# Nanobody mutations against MPN domain-containing protein

Target, MPN domain-containing protein: MRIRRLAFEAIQAHGAEGYPNEICGIMLGPLGQGERAVTEVRRARNIIVERSRDRYEIDPLDQIRIQREADAAGLDIVGYYHSHPDHPARASVFDTERAWAGYVYVIVSVENGKPVDANAFVAEKDGGPFHPDALEIT

Starting nanobody, numbered sequentially along the chain: QVQLQESGGGLVQAGGSLRLSCTTSGFDFSLAYNSWFRQAPGEEREFVGRIRLSGNNIRYADSVKGRFTISRDNAKNTFYLQMNSLKTEDTAVYYCAALDLLRFKHYWGQGTQVTVSS

Backbone model:
């Protein structure tokens, strides 16, 4: 995947601001591209408010709102991002089982409030397995 | 009771066309994305394309761009995949998938076979 520097920095800022909570959001890019190219991002609420199960789920109202914004701007939803506070930027079993084919997933590790690592993944099919995708900042 | 039912598959000669339909029920069609996937024997499932709520926001895999067209009919709760200029490499089981934005759940059809002969 490719992501614009400002969009990647916005993901990092979101992760830092939300620490120690897991945050999530949606990655957008131009229509009609066959590449996983991200030009903009949108923050979304994680409806898993209590972290008893250590998982995230995007608020459906934010998903609908962001889809409408993307439609109006001529953009496509390319994928999703979330943070791992004090954990590696590796896909968990939970992350893998909830993945959908045809999207890219970015995980940002935030340690002690600072973004320290990020990785991209694609699912072979719904529920995985995940494969690493090169994360190129442009 | 969510249902997705693909139809319109079959045998076609190379260079020919087919139109697949995906009739849906059990969710709010106006708040759903459609994705099409395909899987040839012994291969991984491949993304074909996606259409979003407005019908203007459509993404295709490079392998099908310019030959395939995704559309939707909100009055019939149906998604379509128009396949033109078919190649033998397009031979696969084609799956309709829907993302229900309200429930945040992904649903799959049973698949329909497309066979392209030389």
């Amino acid at each position: 995947m490719r992501i614009r520097r400002l969009a990647f920095e916005a993901i990092q800022a979101h992760g830092a601001e939300g620490y120690p909570n897991e945050i999530c959001g949606i990655m957008l890019g131009p229509l009609g591209q066959g590449e996983r190219a991200v030009t903009e991002v949108r923050r979304a609420r994680n409806i898993i408010v209590e972290r008893s199960r250590d998982r995230y789920e995007i608020d459906p109202l934010d998903q609908i709102r962001i889809q409408r914004e993307a439609d109006a701007a001529g953009l496509d939803i390319v994928g999703y991002y979330h943070s791992h506070p004090d954990h590696p930027a590796r896909a968990s079993v939970f992350d893998t089982e909830r993945a959908w084919a045809g999207y890219v997933y970015v995980i940002v590790s935030v340690e002690n409030g600072k973004p320290v690592d990020a990785n991209a993944f694609v699912a072979e099919k719904d529920g995985g397995p995940f494969h690493p995708d090169a994360l190129e900042i442009t | 009771q969510v249902q997705l039912q693909e139809s319109g598959g079959g045998l076609v000669q190379a260079g020919g066309s087919l139109r697949l339909s995906c009739t849906t029920s059990g969710f709010d069609f106006s708040l759903a994305y459609n994705s099409w996937f395909r899987q040839a024997p012994g291969e991984e499932r491949e993304f074909v394309g996606r259409i979003r709520l407005s019908g203007n926001n459509i993404r295709y895999a490079d392998s099908v761009k310019g030959r395939f067209t995704i559309s939707r009919d909100n009055a019939k709760n149906t998604f379509y995949l128009q396949m033109n200029s078919l190649k033998t490499e397009d031979t696969a089981v084609y799956y309709c998938a829907a993302l229900d934005l309200l429930r945040f759940k992904h649903y799959w059809g049973q698949g329909t076979q497309v066979t392209v002969s030389s």

Every structure and binding outcome here is a prediction, and none is measured.

## L31I

Q: Before I order L31I, is it expected to hurt binding?

A: Yes, predicted binding suffers. The binder's L31, in CDR1, only grazes target R68, yet isoleucine leaves no reliable bound model. So faint a contact does not explain the loss.

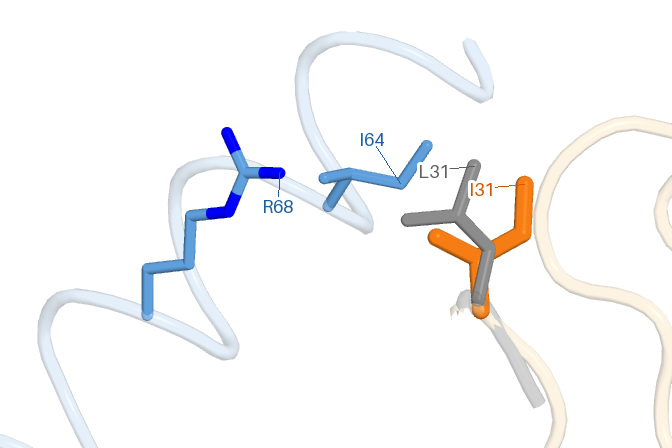
L31I near target I64 and R68, with the old side chain gray, the new one orange and target residues blue. Each close-up shows one of several predicted models, with close polar atoms joined by dashes; the text follows the consensus of the predictions, so the two can differ.

## R50Q

Q: Is predicted binding impaired by R50Q?

A: Yes, it is impaired. In CDR2, R50 hydrogen-bonds to the target's G102 backbone and to Y103, which it also rests against. This candidate cannot be placed with confidence, perhaps because glutamine lacks arginine's reach and charge.

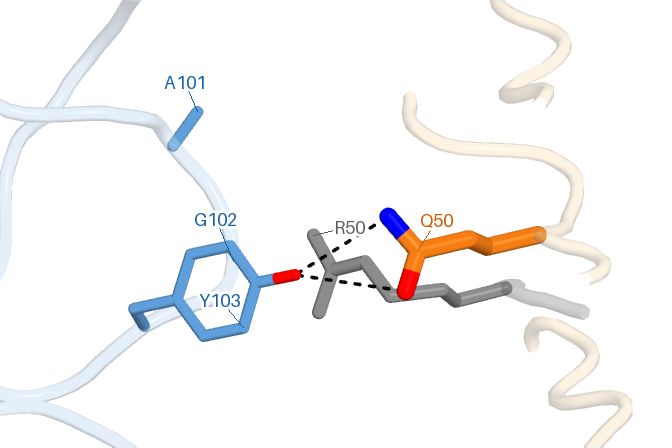
R50Q beside target A101, G102 and Y103.

## N57H

Q: Should N57H be considered a downgrade from the best design so far?

A: Yes, a predicted downgrade. N57, in CDR2, touches the target's L31 and hydrogen-bonds to its D71. With histidine the binding arrangement is uncertain; the ring may fit poorly where the smaller amide sits.

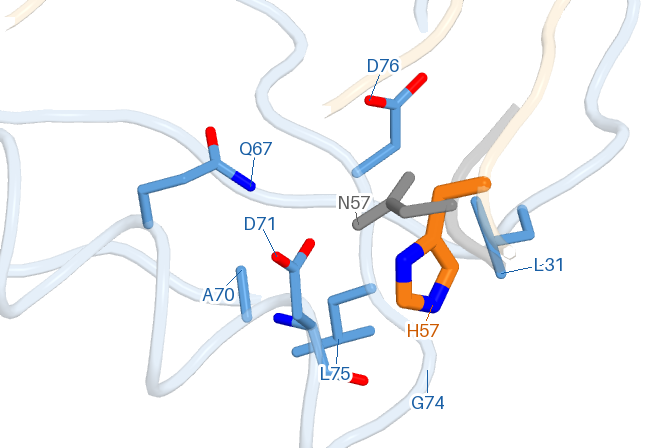
N57H among target L31, D71, G74 and D76.

## L31Q

Q: Does L31Q raise, lower or preserve predicted binding?

A: It lowers it. Leucine's light touch on target R68 gives way to an unreliable model. Both a polar and a hydrophobic replacement fare worse, so leucine may help shape CDR1.

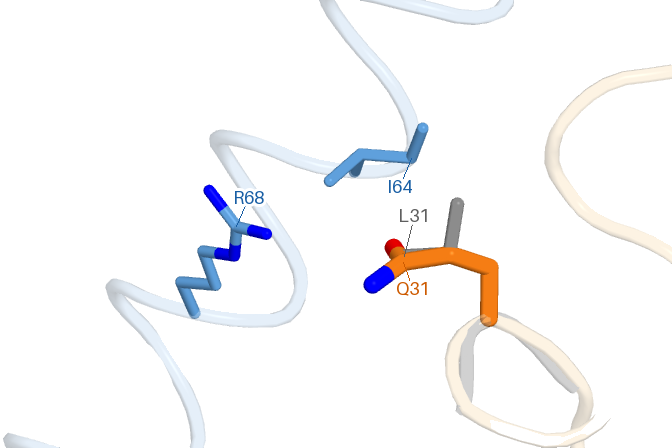
L31Q near target I64 and R68.

## R52S

Q: Does the R52S candidate bind better or worse in the model?

A: Better; predicted binding improves, and S52 is carried forward. This CDR2 position trades packing and a salt bridge with target D76 for a hydrogen bond to D71, on a target helix. Other hydrogen bonds appear: binder Y33 to target D76, binder R50 to the target's I77 backbone, and the binder's S54 backbone to D71. The small serine probably lets its neighbors settle against the target.

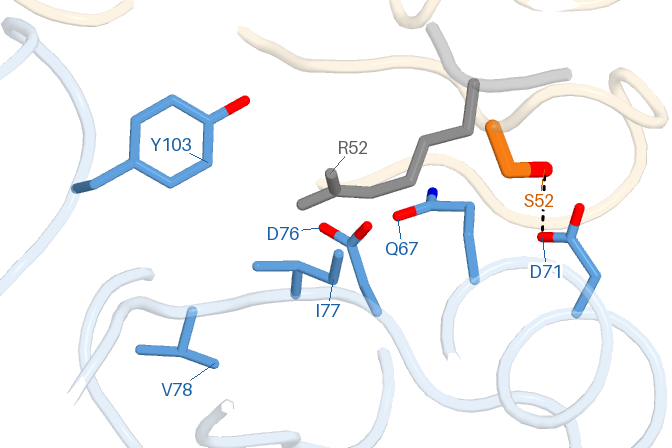
R52S with target D71, D76 and I77.

## R50Y

Q: With S52 in place, what is the impact of R50Y?

A: Predicted binding strength falls sharply. The binder's R50 now hydrogen-bonds to the backbone of target I77 and G102 while lying against Y103. Tyrosine yields no convincing complex, plausibly because its hydroxyl cannot bridge backbone carbonyls as arginine's guanidinium group can.

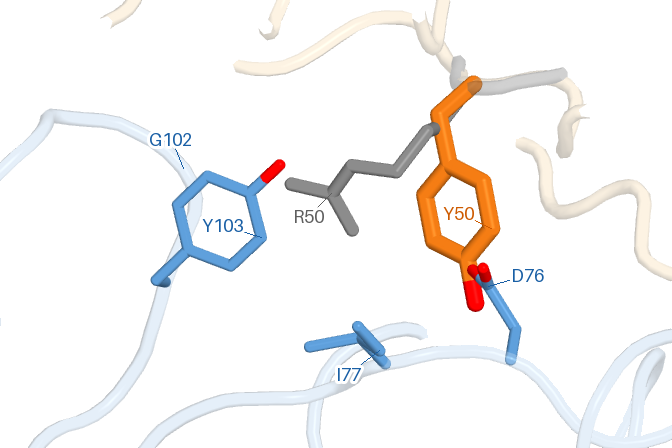
R50Y laid onto the earlier design's pose, with target D76, I77, G102 and Y103.

## R50F

Q: Before R50F goes on the order sheet, does it hurt binding?

A: Yes, modelled binding suffers badly, and no dependable pose emerges. Phenylalanine could in principle stack on target Y103, but its ring cannot replace arginine's hydrogen bonds to the target backbone.

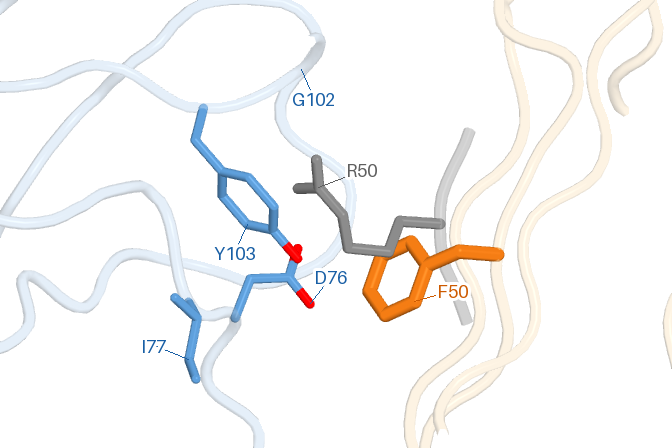
R50F near target D76, I77, G102 and Y103.

## R50I

Q: Is binding impaired by R50I?

A: Yes, severely, according to the prediction. Isoleucine is short and nonpolar, and the candidate's placement is uncertain. Amide, aromatic and aliphatic replacements all lose, suggesting that the backbone of target I77 and G102 calls for a long, charged hydrogen-bond donor. R50 stays.

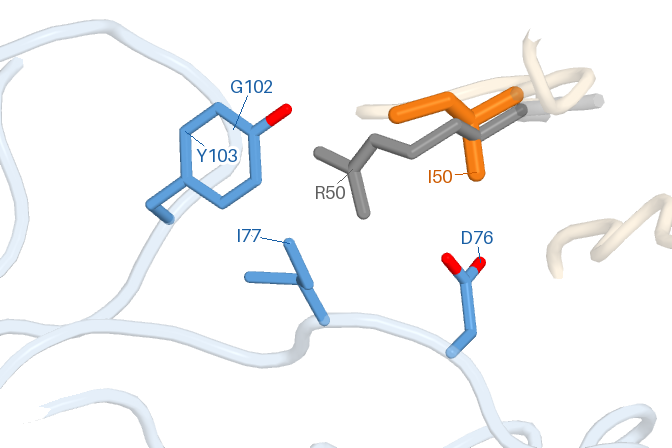
R50I beside target D76, I77, G102 and Y103.

## Y33V

Q: Is Y33V a downgrade from the best design so far?

A: No, it is a large predicted upgrade, and V33 is kept. In CDR1, Y33 leans on target Q67 and hydrogen-bonds to Q67, D76 and the I77 backbone. Valine retains only the packing.

Elsewhere, the binder's L53 backbone gains a hydrogen bond to target D71, and binder L99 meets target Y103. Hydrogen bonds from binder N57 to D71 and from binder R59 to the target's G29 backbone disappear. Removing the bulky ring may allow a closer fit that outweighs the lost bonds.

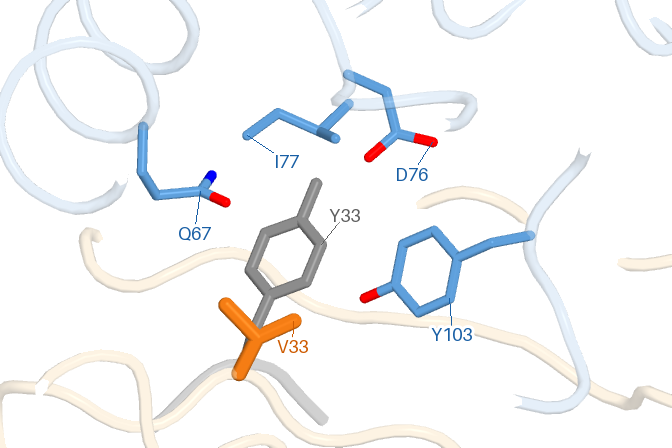
Y33V with target Q67, D76, I77 and Y103.

## H106Y

Q: Does H106Y raise, lower or preserve binding?

A: It lowers predicted binding, so H106 stays. Either ring at this CDR3 position lies against target W100 and D126, but tyrosine exchanges the hydrogen bond to D126 for one to the target's A101 backbone. The polar link to the acidic D126 seems the more valuable.

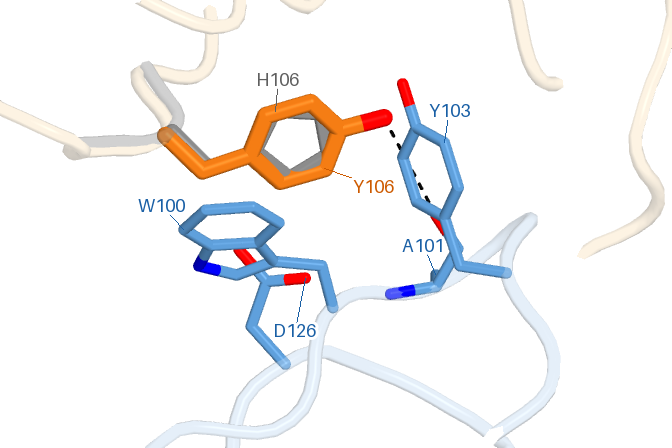
H106Y beside target W100, A101 and D126.

## S52Q

Q: I'm considering S52Q. Does it bind better or worse than the best design so far?

A: Worse; computed binding drops. Glutamine hydrogen-bonds to target Q67 and D76 instead of D71, and binder L101 loses contact with target I64. Like arginine, it may be too long to engage D71 from here.

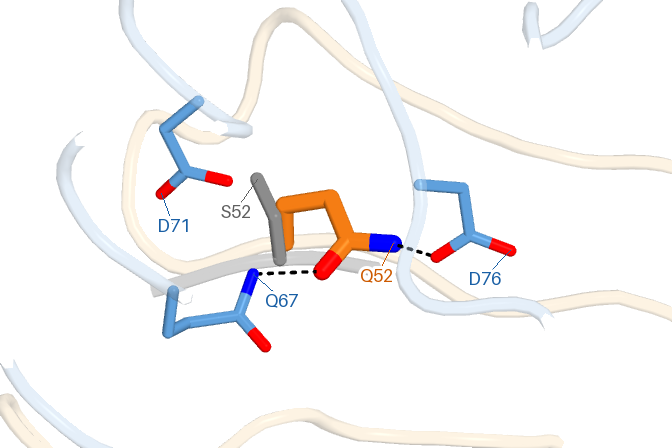
S52Q with target Q67, D71 and D76.

## S52N

Q: What does S52N do to binding strength?

A: Predicted strength is about the same, and S52 stays. Asparagine keeps the hydrogen bond to target D71 and adds packing there, while the backbones of binder L53 and S54 lose their bonds to it. The gain and losses may roughly cancel.

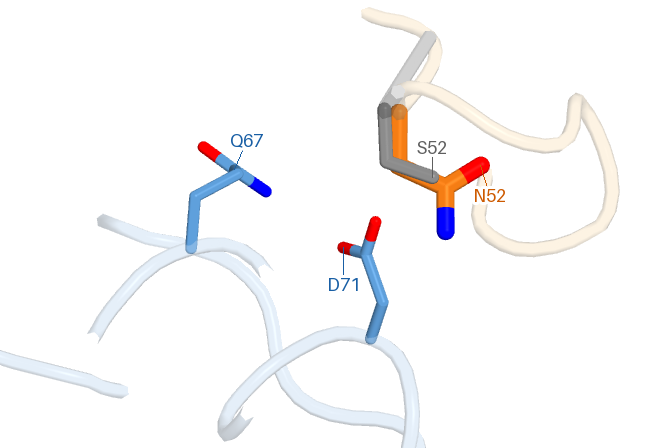
S52N near target Q67 and D71.

## F104Q

Q: Before I order F104Q, tell me: does it hurt binding?

A: No, it is predicted to help, and Q104 is carried forward. In CDR3, F104 sits against target Q63 and W100. Glutamine keeps the W100 contact, exchanges Q63 for target P60 and hydrogen-bonds to the target's I58 backbone. Its amide probably satisfies a polar group that phenylalanine cannot.

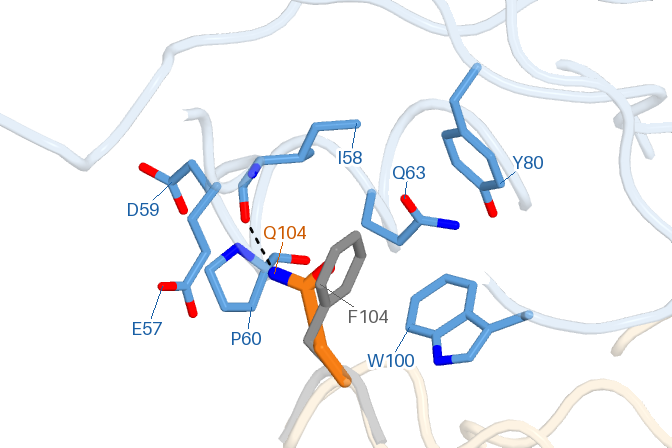
F104Q among target I58, P60, Q63 and W100.

## H106R

Q: Does H106R impair binding?

A: No, predicted binding is essentially preserved, though H106 is retained. Arginine still contacts target W100, replaces the hydrogen bond to target D126 with a salt bridge, and bonds to the target's A101 backbone. Binder F37 loses contact with target G102. Tyrosine also reaches A101 yet fares worse, which again suggests that the polar link to D126 matters.

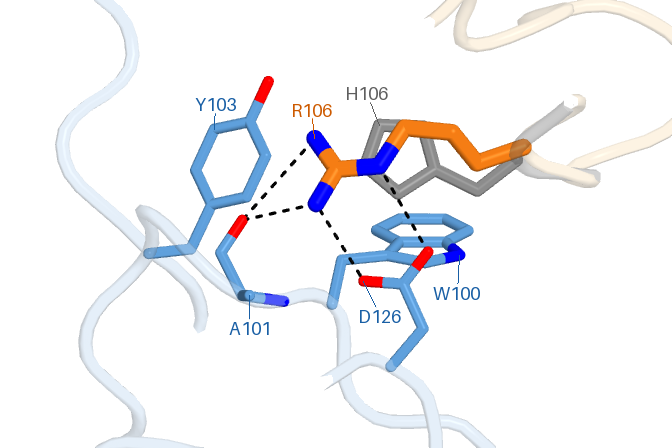
H106R beside target W100, A101 and D126.

## L99F

Q: Should L99F count as a downgrade from the best design so far?

A: Yes, a computed downgrade. L99, in CDR3, nestles against target W100 and Y103, whereas phenylalanine touches only W100. Leucine's smaller, branched side chain appears to fit these rings better, and it stays.

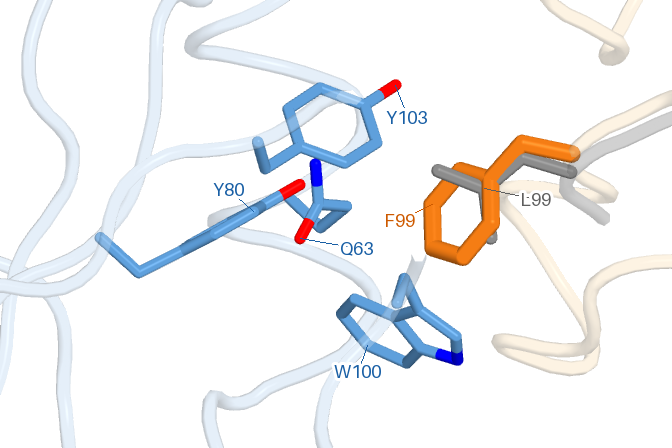
L99F with target Q63, Y80, W100 and Y103.

## Y33V, R52S and F104Q together

The best design overall, predicted to bind far better than the start, is: QVQLQESGGGLVQAGGSLRLSCTTSGFDFSLAVNSWFRQAPGEEREFVGRISLSGNNIRYADSVKGRFTISRDNAKNTFYLQMNSLKTEDTAVYYCAALDLLRQKHYWGQGTQVTVSS

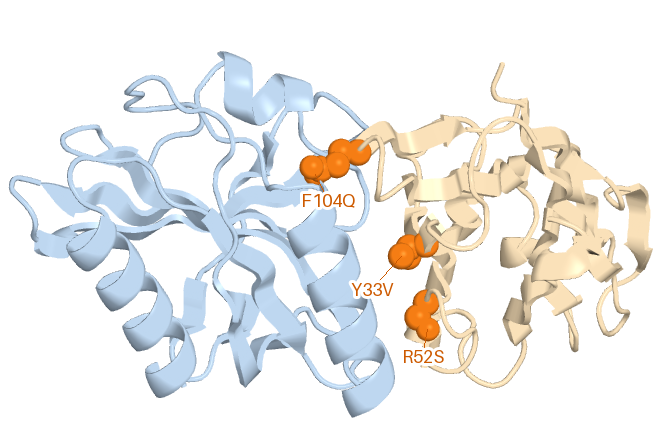
The final complex, with the target pale blue, the binder pale orange and the Y33V, R52S and F104Q side chains as orange spheres.

In CDR2, the predictions favor arginine at binder position 50, which in the final model bonds to the target's I77 and G102 backbone, rests on Y103 and forms a salt bridge with D76. They favor a short polar residue at 52, serine or asparagine, to engage target D71, and asparagine over histidine at 57. In CDR1 they prefer leucine at 31 and compact valine at 33, against target I64 and Q67 respectively.

CDR3 gathers around target W100. Here the models prefer leucine at 99 to reach target Y103 as well, glutamine at 104 for the target's I58 backbone, and histidine or arginine at 106 for target D126.

The predictions argue against replacing the binder's R50 or L31, against long side chains at 52, and against tyrosine at 33 or 106 and phenylalanine at 99 or 104.